# Mutations in a minibinder against a RelE/ParE family toxin

The target is a type II toxin-antitoxin system RelE/ParE family toxin from Phenylobacterium aquaticum.

Target sequence: MRRLIISLEGQVDISGILAHSAEAFGLNARSRYRTLLDVALRDLINDPNLVGSQVRAELGAGVRVYSLRNSRQRARVSGGTVSEPRHVIVYEYDEAQVRVMRILHEAMDLARHIHPSSPL

Starting binder sequence: QNINFDNMSDKELNKLIKYLAKILAEAASGKLEGGMTDEEFISFLKSIKKILEKLEKKFPKSPISHKIKLLKQIVRVIKYDPEDGIKLIKQFLQ

Predicted structure:
Amino acid sequence: MRRLIISLEGQVDISGILAHSAEAFGLNARSRYRTLLDVALRDLINDPNLVGSQVRAELGAGVRVYSLRNSRQRARVSGGTVSEPRHVIVYEYDEAQVRVMRILHEAMDLARHIHPSSPL
Amino acid sequence: QNINFDNMSDKELNKLIKYLAKILAEAASGKLEGGMTDEEFISFLKSIKKILEKLEKKFPKSPISHKIKLLKQIVRVIKYDPEDGIKLIKQFLQ
């Protein structure tokens, strides 16, 4: 079973997304987004090559991208789910670990936001 | 503290960024303890964001630019979740 490592930048990304969701759309929206993030991270731990994961070697050797929308149905709860998730997880992995680098809005230029020497 | 932005080395810039992070954590702690009104807190955060934006524009190619961008994001977190913001700053200063 792989360990999940989230960089400081990735932790800040998560905190910012949840804070914005709560302010803009309320605590129920924040809770649904939190559930979606948790399910997506679990999906990556279970299979970092799962359907919906894409190799993005131009962002760095071994770098992959996974859109949260691909975990949407598995994250469904009685209150619903996030209808149009717009964030992607930027990560890499090996036999021991899944290492999340960033969680960015899909409209962003990912190359500009991936720091080559980011601590993992 | 009076800080001159002209002719800053990467080492001096890094020290300034660490100082800004420390006073952000102090302000977030003061907000949680009830020592600061919402208006005072938001005004302080806007001032720090403005300084970070100026530093980012002045030193766009510095290796410290990554830290400036990250601290700008932490300012946003502190606005909505001061406790989480303090935890992020502790990691930022390690």

All structures and effects described here are computed predictions of the binding interface, not measurements.

1. L70Y with I74F is predicted to bind far worse than the starting design, which remains the parent. In binder helix 3, L70 rests against target L8, E9 and V12, and I74 also meets V12. The mutant cannot be placed reliably on the target, possibly because two aromatic rings overfill this patch.

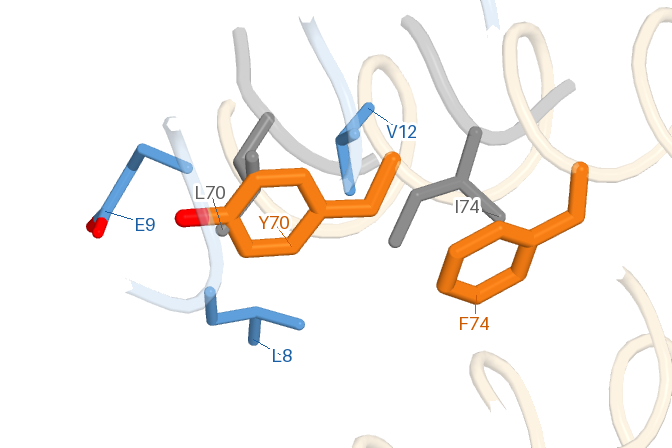
L70Y and I74F beside target L8, E9 and V12, with old side chains gray, new ones orange and target residues blue. The close-ups each come from a single predicted structure, whose polar contacts are dashed; the discussion ignores those that don't recur across predictions.

2. With L70R and L88I, computed binding drops sharply, and no dependable complex emerges. The parent's L88, in helix 4, covers target Q11 and V12, beside the patch under binder L70. Burying a charge at 70 is a plausible cost, though the branching of isoleucine at 88 may also fit poorly.

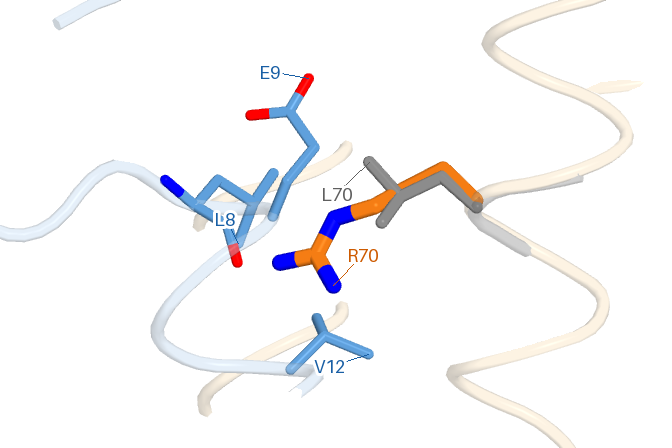
L70R overlaid on the parent, with target L8, E9 and V12.

3. Q73R and I74M, both in helix 3, come out ahead in the prediction, and this mutant becomes the parent. R73 keeps the contact with target V12 and adds a salt bridge to D13, despite the nearby positive charge of target R102. The longer, flexible M74 reaches target L8 as well as V12. Either gain could account for the result.

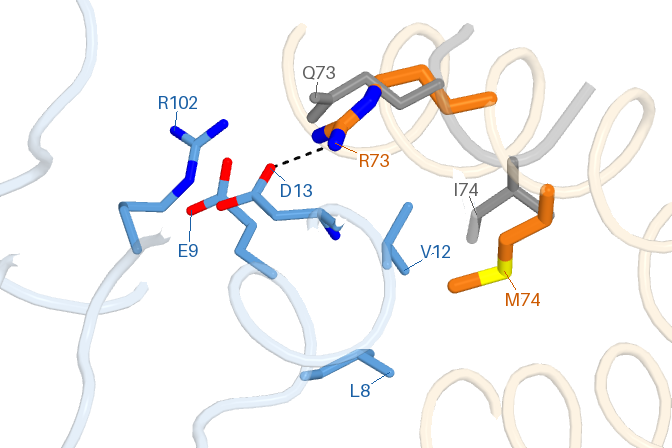
Q73R and I74M with target L8, E9, V12, D13 and R102.

4. The predicted effect of R73L with Y80I is negative. L73 still lies against target V12 but cannot pair with D13. Further along helix 3, I80 retains the tyrosine's packing with target A19 and E23 but lacks its hydrogen bond to E23. The two polar losses are not separated here.

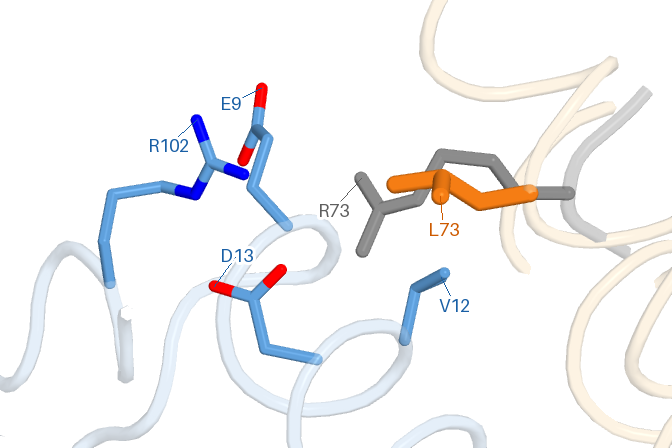
R73L with target E9, V12, D13 and R102.

5. L70A with M74F is predicted to be strongly deleterious, leaving the binding mode uncertain. Alanine removes most of the side chain that covers target L8, E9 and V12, while phenylalanine puts a rigid ring where methionine meets L8 and V12. Extra bulk at 74 apparently does not compensate for less at 70.

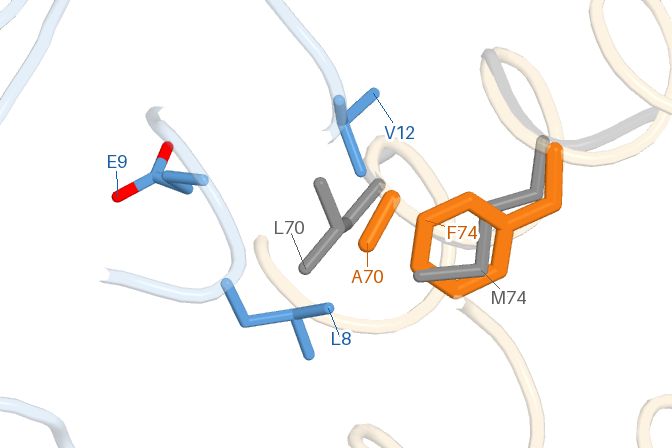
L70A and M74F superimposed on the parent, with target L8, E9 and V12.

6. E39K in helix 2 and F59Y in a loop are together predicted to be neutral, and neither is kept. These positions make no lasting contact with the target before or after, which probably explains why even a charge reversal matters little.

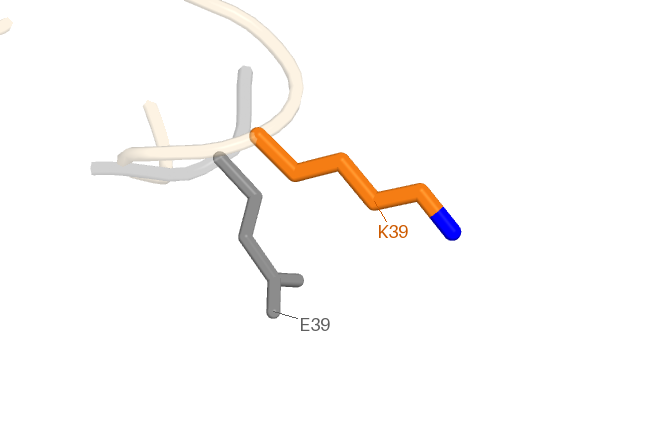
E39K, with no target residue near enough to draw.

7. Computed binding goes down with D81Q, in the loop after helix 3. The aspartate only grazes target R30, and the glutamine only grazes A19 and R30. Nearby, binder D84 loses its hydrogen bond to target S15. That loss, or the removal of a negative charge near R30, may be a cost that glutamine does little to repay.

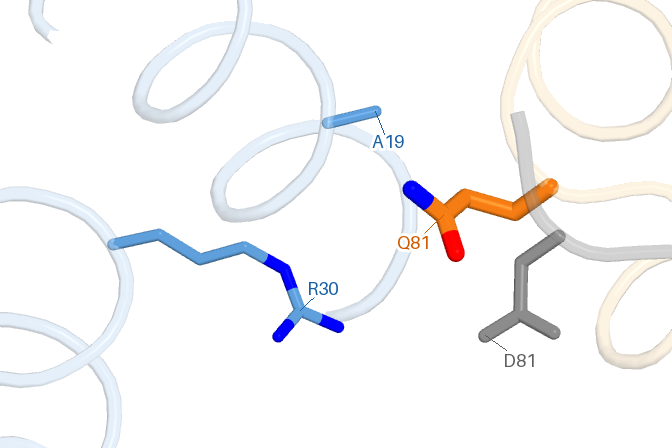
D81Q with target A19 and R30.

8. Y80V is predicted to bind better and is carried forward. Valine still sits against target A19 and E23, giving up the hydrogen bond to E23. That bond therefore looks dispensable, and a compact side chain may let this end of helix 3 settle better. This also points toward R73L as the liability in mutant 4, although isoleucine need not behave like valine.

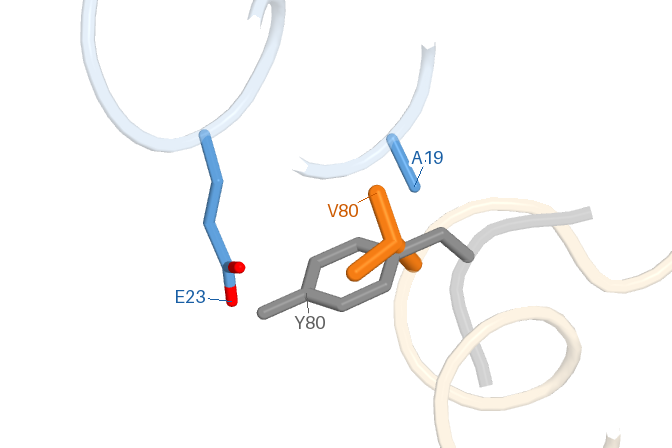
Y80V with target A19 and E23.

9. V80Y with D81N falls far behind in the prediction. Tyrosine regains its hydrogen bond to target E23, but the salt bridge that D81 forms with target R30 in the current parent dwindles to a glancing contact from N81. Undoing the favorable valine and losing the ion pair probably both contribute.

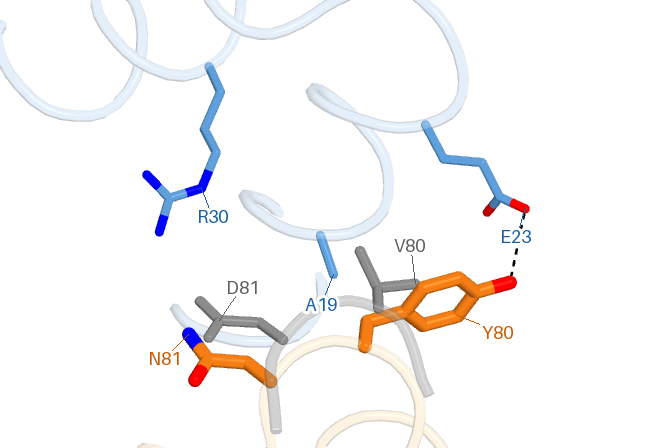
V80Y and D81N with target A19, E23 and R30.

10. M74E with F92M has a large negative predicted effect, and the model finds no convincing placement. In the parent, M74 lies against target L8 and V12, and F92 in helix 4 also meets L8. Glutamate is the likelier culprit, since a carboxylate is costly to strip of water against nonpolar side chains.

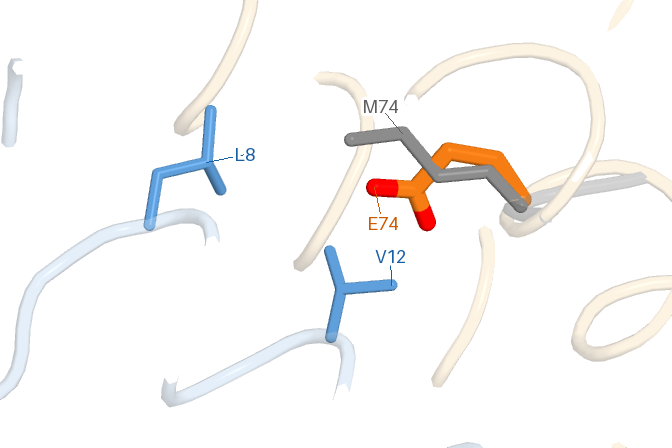
M74E overlaid on the parent, with target L8 and V12.

11. The helix 4 mutations L88Q and Q91T send computed binding steeply down. The parent's L88 covers target Q11 and V12, while Q91 hydrogen-bonds to Q11. A polar residue at 88 and a shorter one at 91 could undermine both interactions, but the mutant gives no trustworthy complex to inspect.

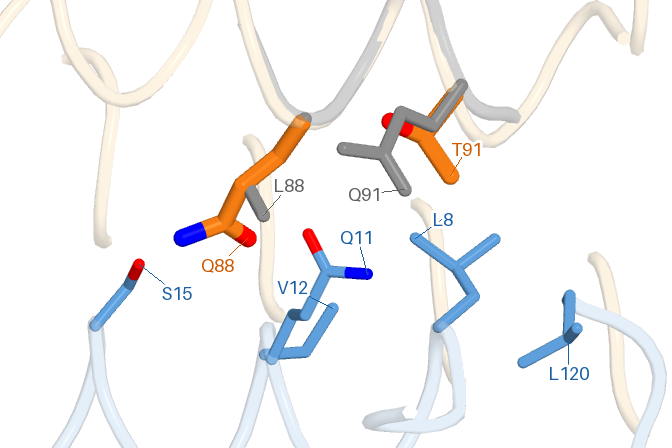
L88Q and Q91T superimposed on the parent, with target L8, Q11, V12, S15 and L120.

12. L70F with D84L is predicted to bind much worse, again without a reliable placement. Phenylalanine enlarges the side chain facing target L8, E9 and V12, and leucine cannot make the hydrogen bond from D84, in helix 4, to target S15. All four replacements of L70 accompany large losses, suggesting a close fit for leucine, though each comes with a second mutation.

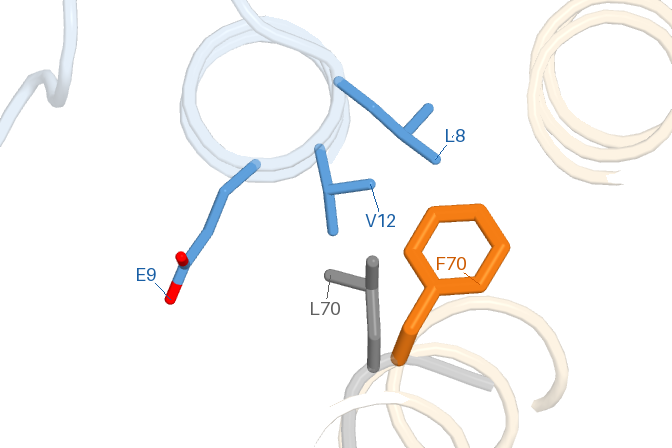
L70F overlaid on the parent, with target L8, E9 and V12.

13. Computed binding goes up with N14R and D81M, and both join the parent. Position 14, in helix 1, has no persistent target contact in either form. M81 trades the salt bridge to target R30 for packing across S15, L18, A19 and R30. Elsewhere, binder K79 gains a salt bridge to target E23, while binder D84 loses its hydrogen bond to S15. Methionine is the likelier source of the gain, as it offers a nonpolar surface in return for the lost charge, which glutamine and asparagine largely do not.

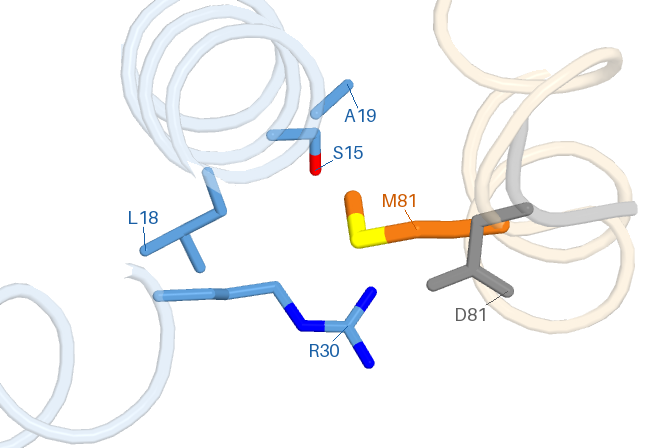
D81M with target S15, L18, A19 and R30.

14. K67G with K79R, both in helix 3, is predicted to be beneficial and becomes the parent. K67 has no stable target contact, whereas the G67 backbone hydrogen-bonds to the backbone of target P119. Binder H66 and L70 also come against P119, and H66 gains a hydrogen bond to target E9. R79 preserves the salt bridge to target E23. The benefit could come from engaging the target's C-terminal tail or from arginine's broader charged group.

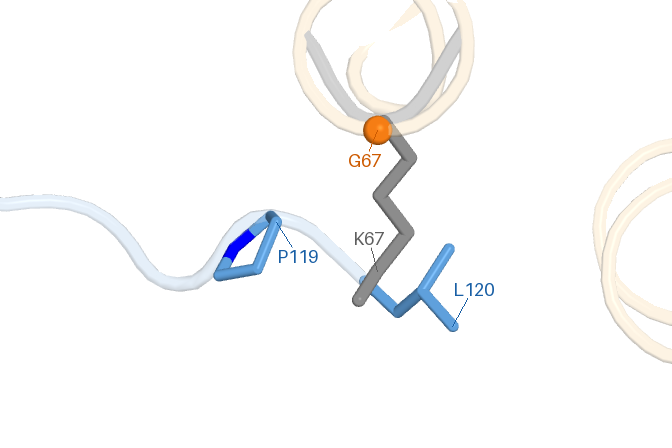
K67G with target P119 and L120.

15. S65A and F92M leave computed binding about level, so the parent stands. Position 65, in helix 3, does not engage the target with either side chain. M92 meets target L8 and L120 just as phenylalanine does. This tolerance strengthens the suspicion that M74E drives the loss in mutant 10.

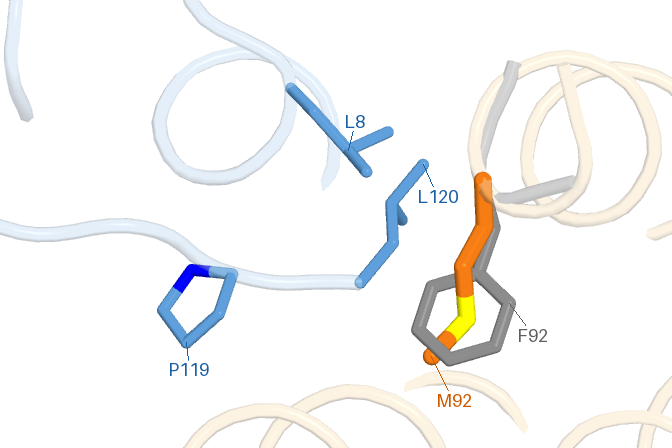
F92M with target L8, P119 and L120.

16. Q1S with G67K comes out roughly even in the prediction and is not adopted. The binder's first residue has no regular target contact either way. K67 leans on target L120 in place of glycine's backbone bond to P119, and binder H66 and L70 lose their P119 contacts. Those contacts thus seem replaceable, hinting that K79R matters in mutant 14.

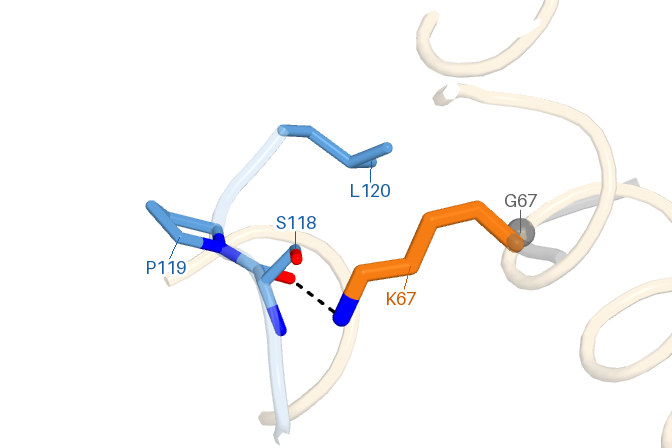
G67K with target S118, P119 and L120.

17. For H66A with R76Q, both in helix 3, the predicted effect is negative. H66 hydrogen-bonds to target E9 and lies against H115 and P119, whereas alanine merely brushes S117 and S118. R76 packs and hydrogen-bonds with target H20 and forms a salt bridge with E23, none of which glutamine maintains. Either set of losses could explain the decline.

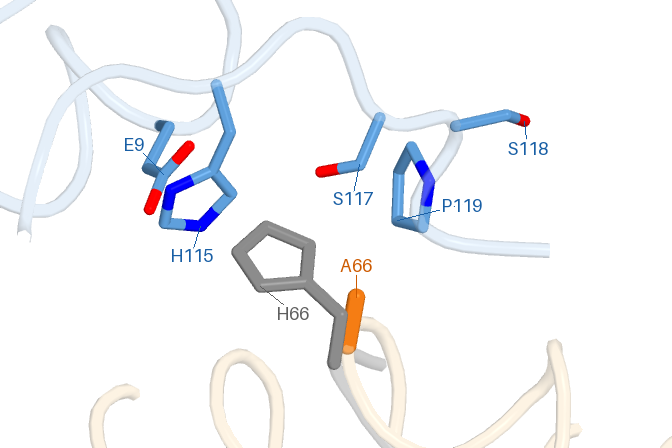
H66A with target E9, H115, S117, S118 and P119.

18. T37S with F92M is predicted to be neutral, and the parent is retained. Loop position 37 holds no consistent contact with the target, and M92 again preserves the packing against target L8 and L120.

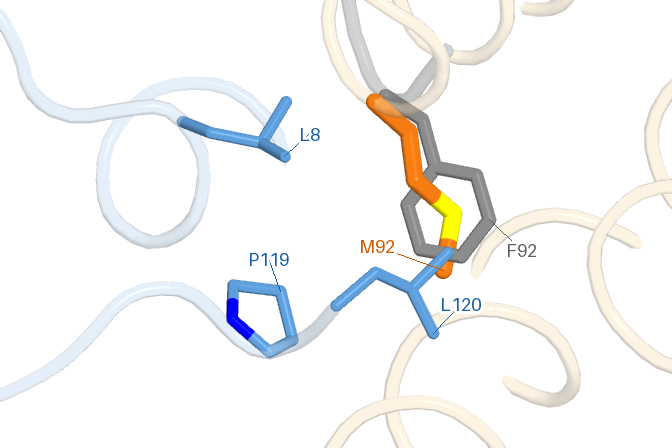
F92M beside target L8, P119 and L120.

The best design overall is mutant 14, which carries N14R, K67G, Q73R, I74M, K79R, Y80V and D81M. It is predicted to bind far better than the starting design, with a confidently modelled interface.

Final binder sequence: QNINFDNMSDKELRKLIKYLAKILAEAASGKLEGGMTDEEFISFLKSIKKILEKLEKKFPKSPISHGIKLLKRMVRVIRVMPEDGIKLIKQFLQ

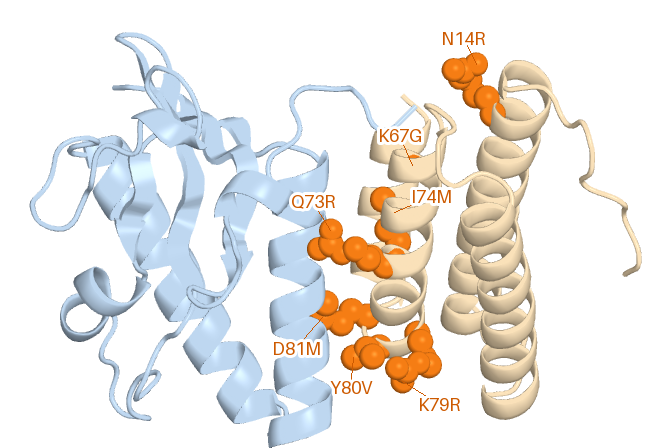
The final complex, with the target pale blue, the binder pale orange and side chains that differ from the start as orange spheres.

The predictions favor a nonpolar patch on binder helices 3 and 4 over target L8 and V12: leucine at 70 and 88, methionine at 74, and phenylalanine or methionine at 92. Near target A19, they prefer compact valine to tyrosine at 80, and at 81 a methionine that spreads toward target S15, L18 and R30.

Around this packing, they favor arginines at binder 73, facing target D13, and at 76 and 79, facing E23. Hydrogen-bonding side chains complete the rim, with binder H66 meeting target E9 and binder Q91 meeting Q11. Position 67 accepts glycine or lysine.

The changes to avoid are aromatic or charged residues at 70 and 74, alanine at 70, a polar residue at 88, amides at 81, and stripping the polar contacts at 66, 73 and 76. Most of these preferences are inferred from paired mutations, since only Y80V and D81Q are tested alone.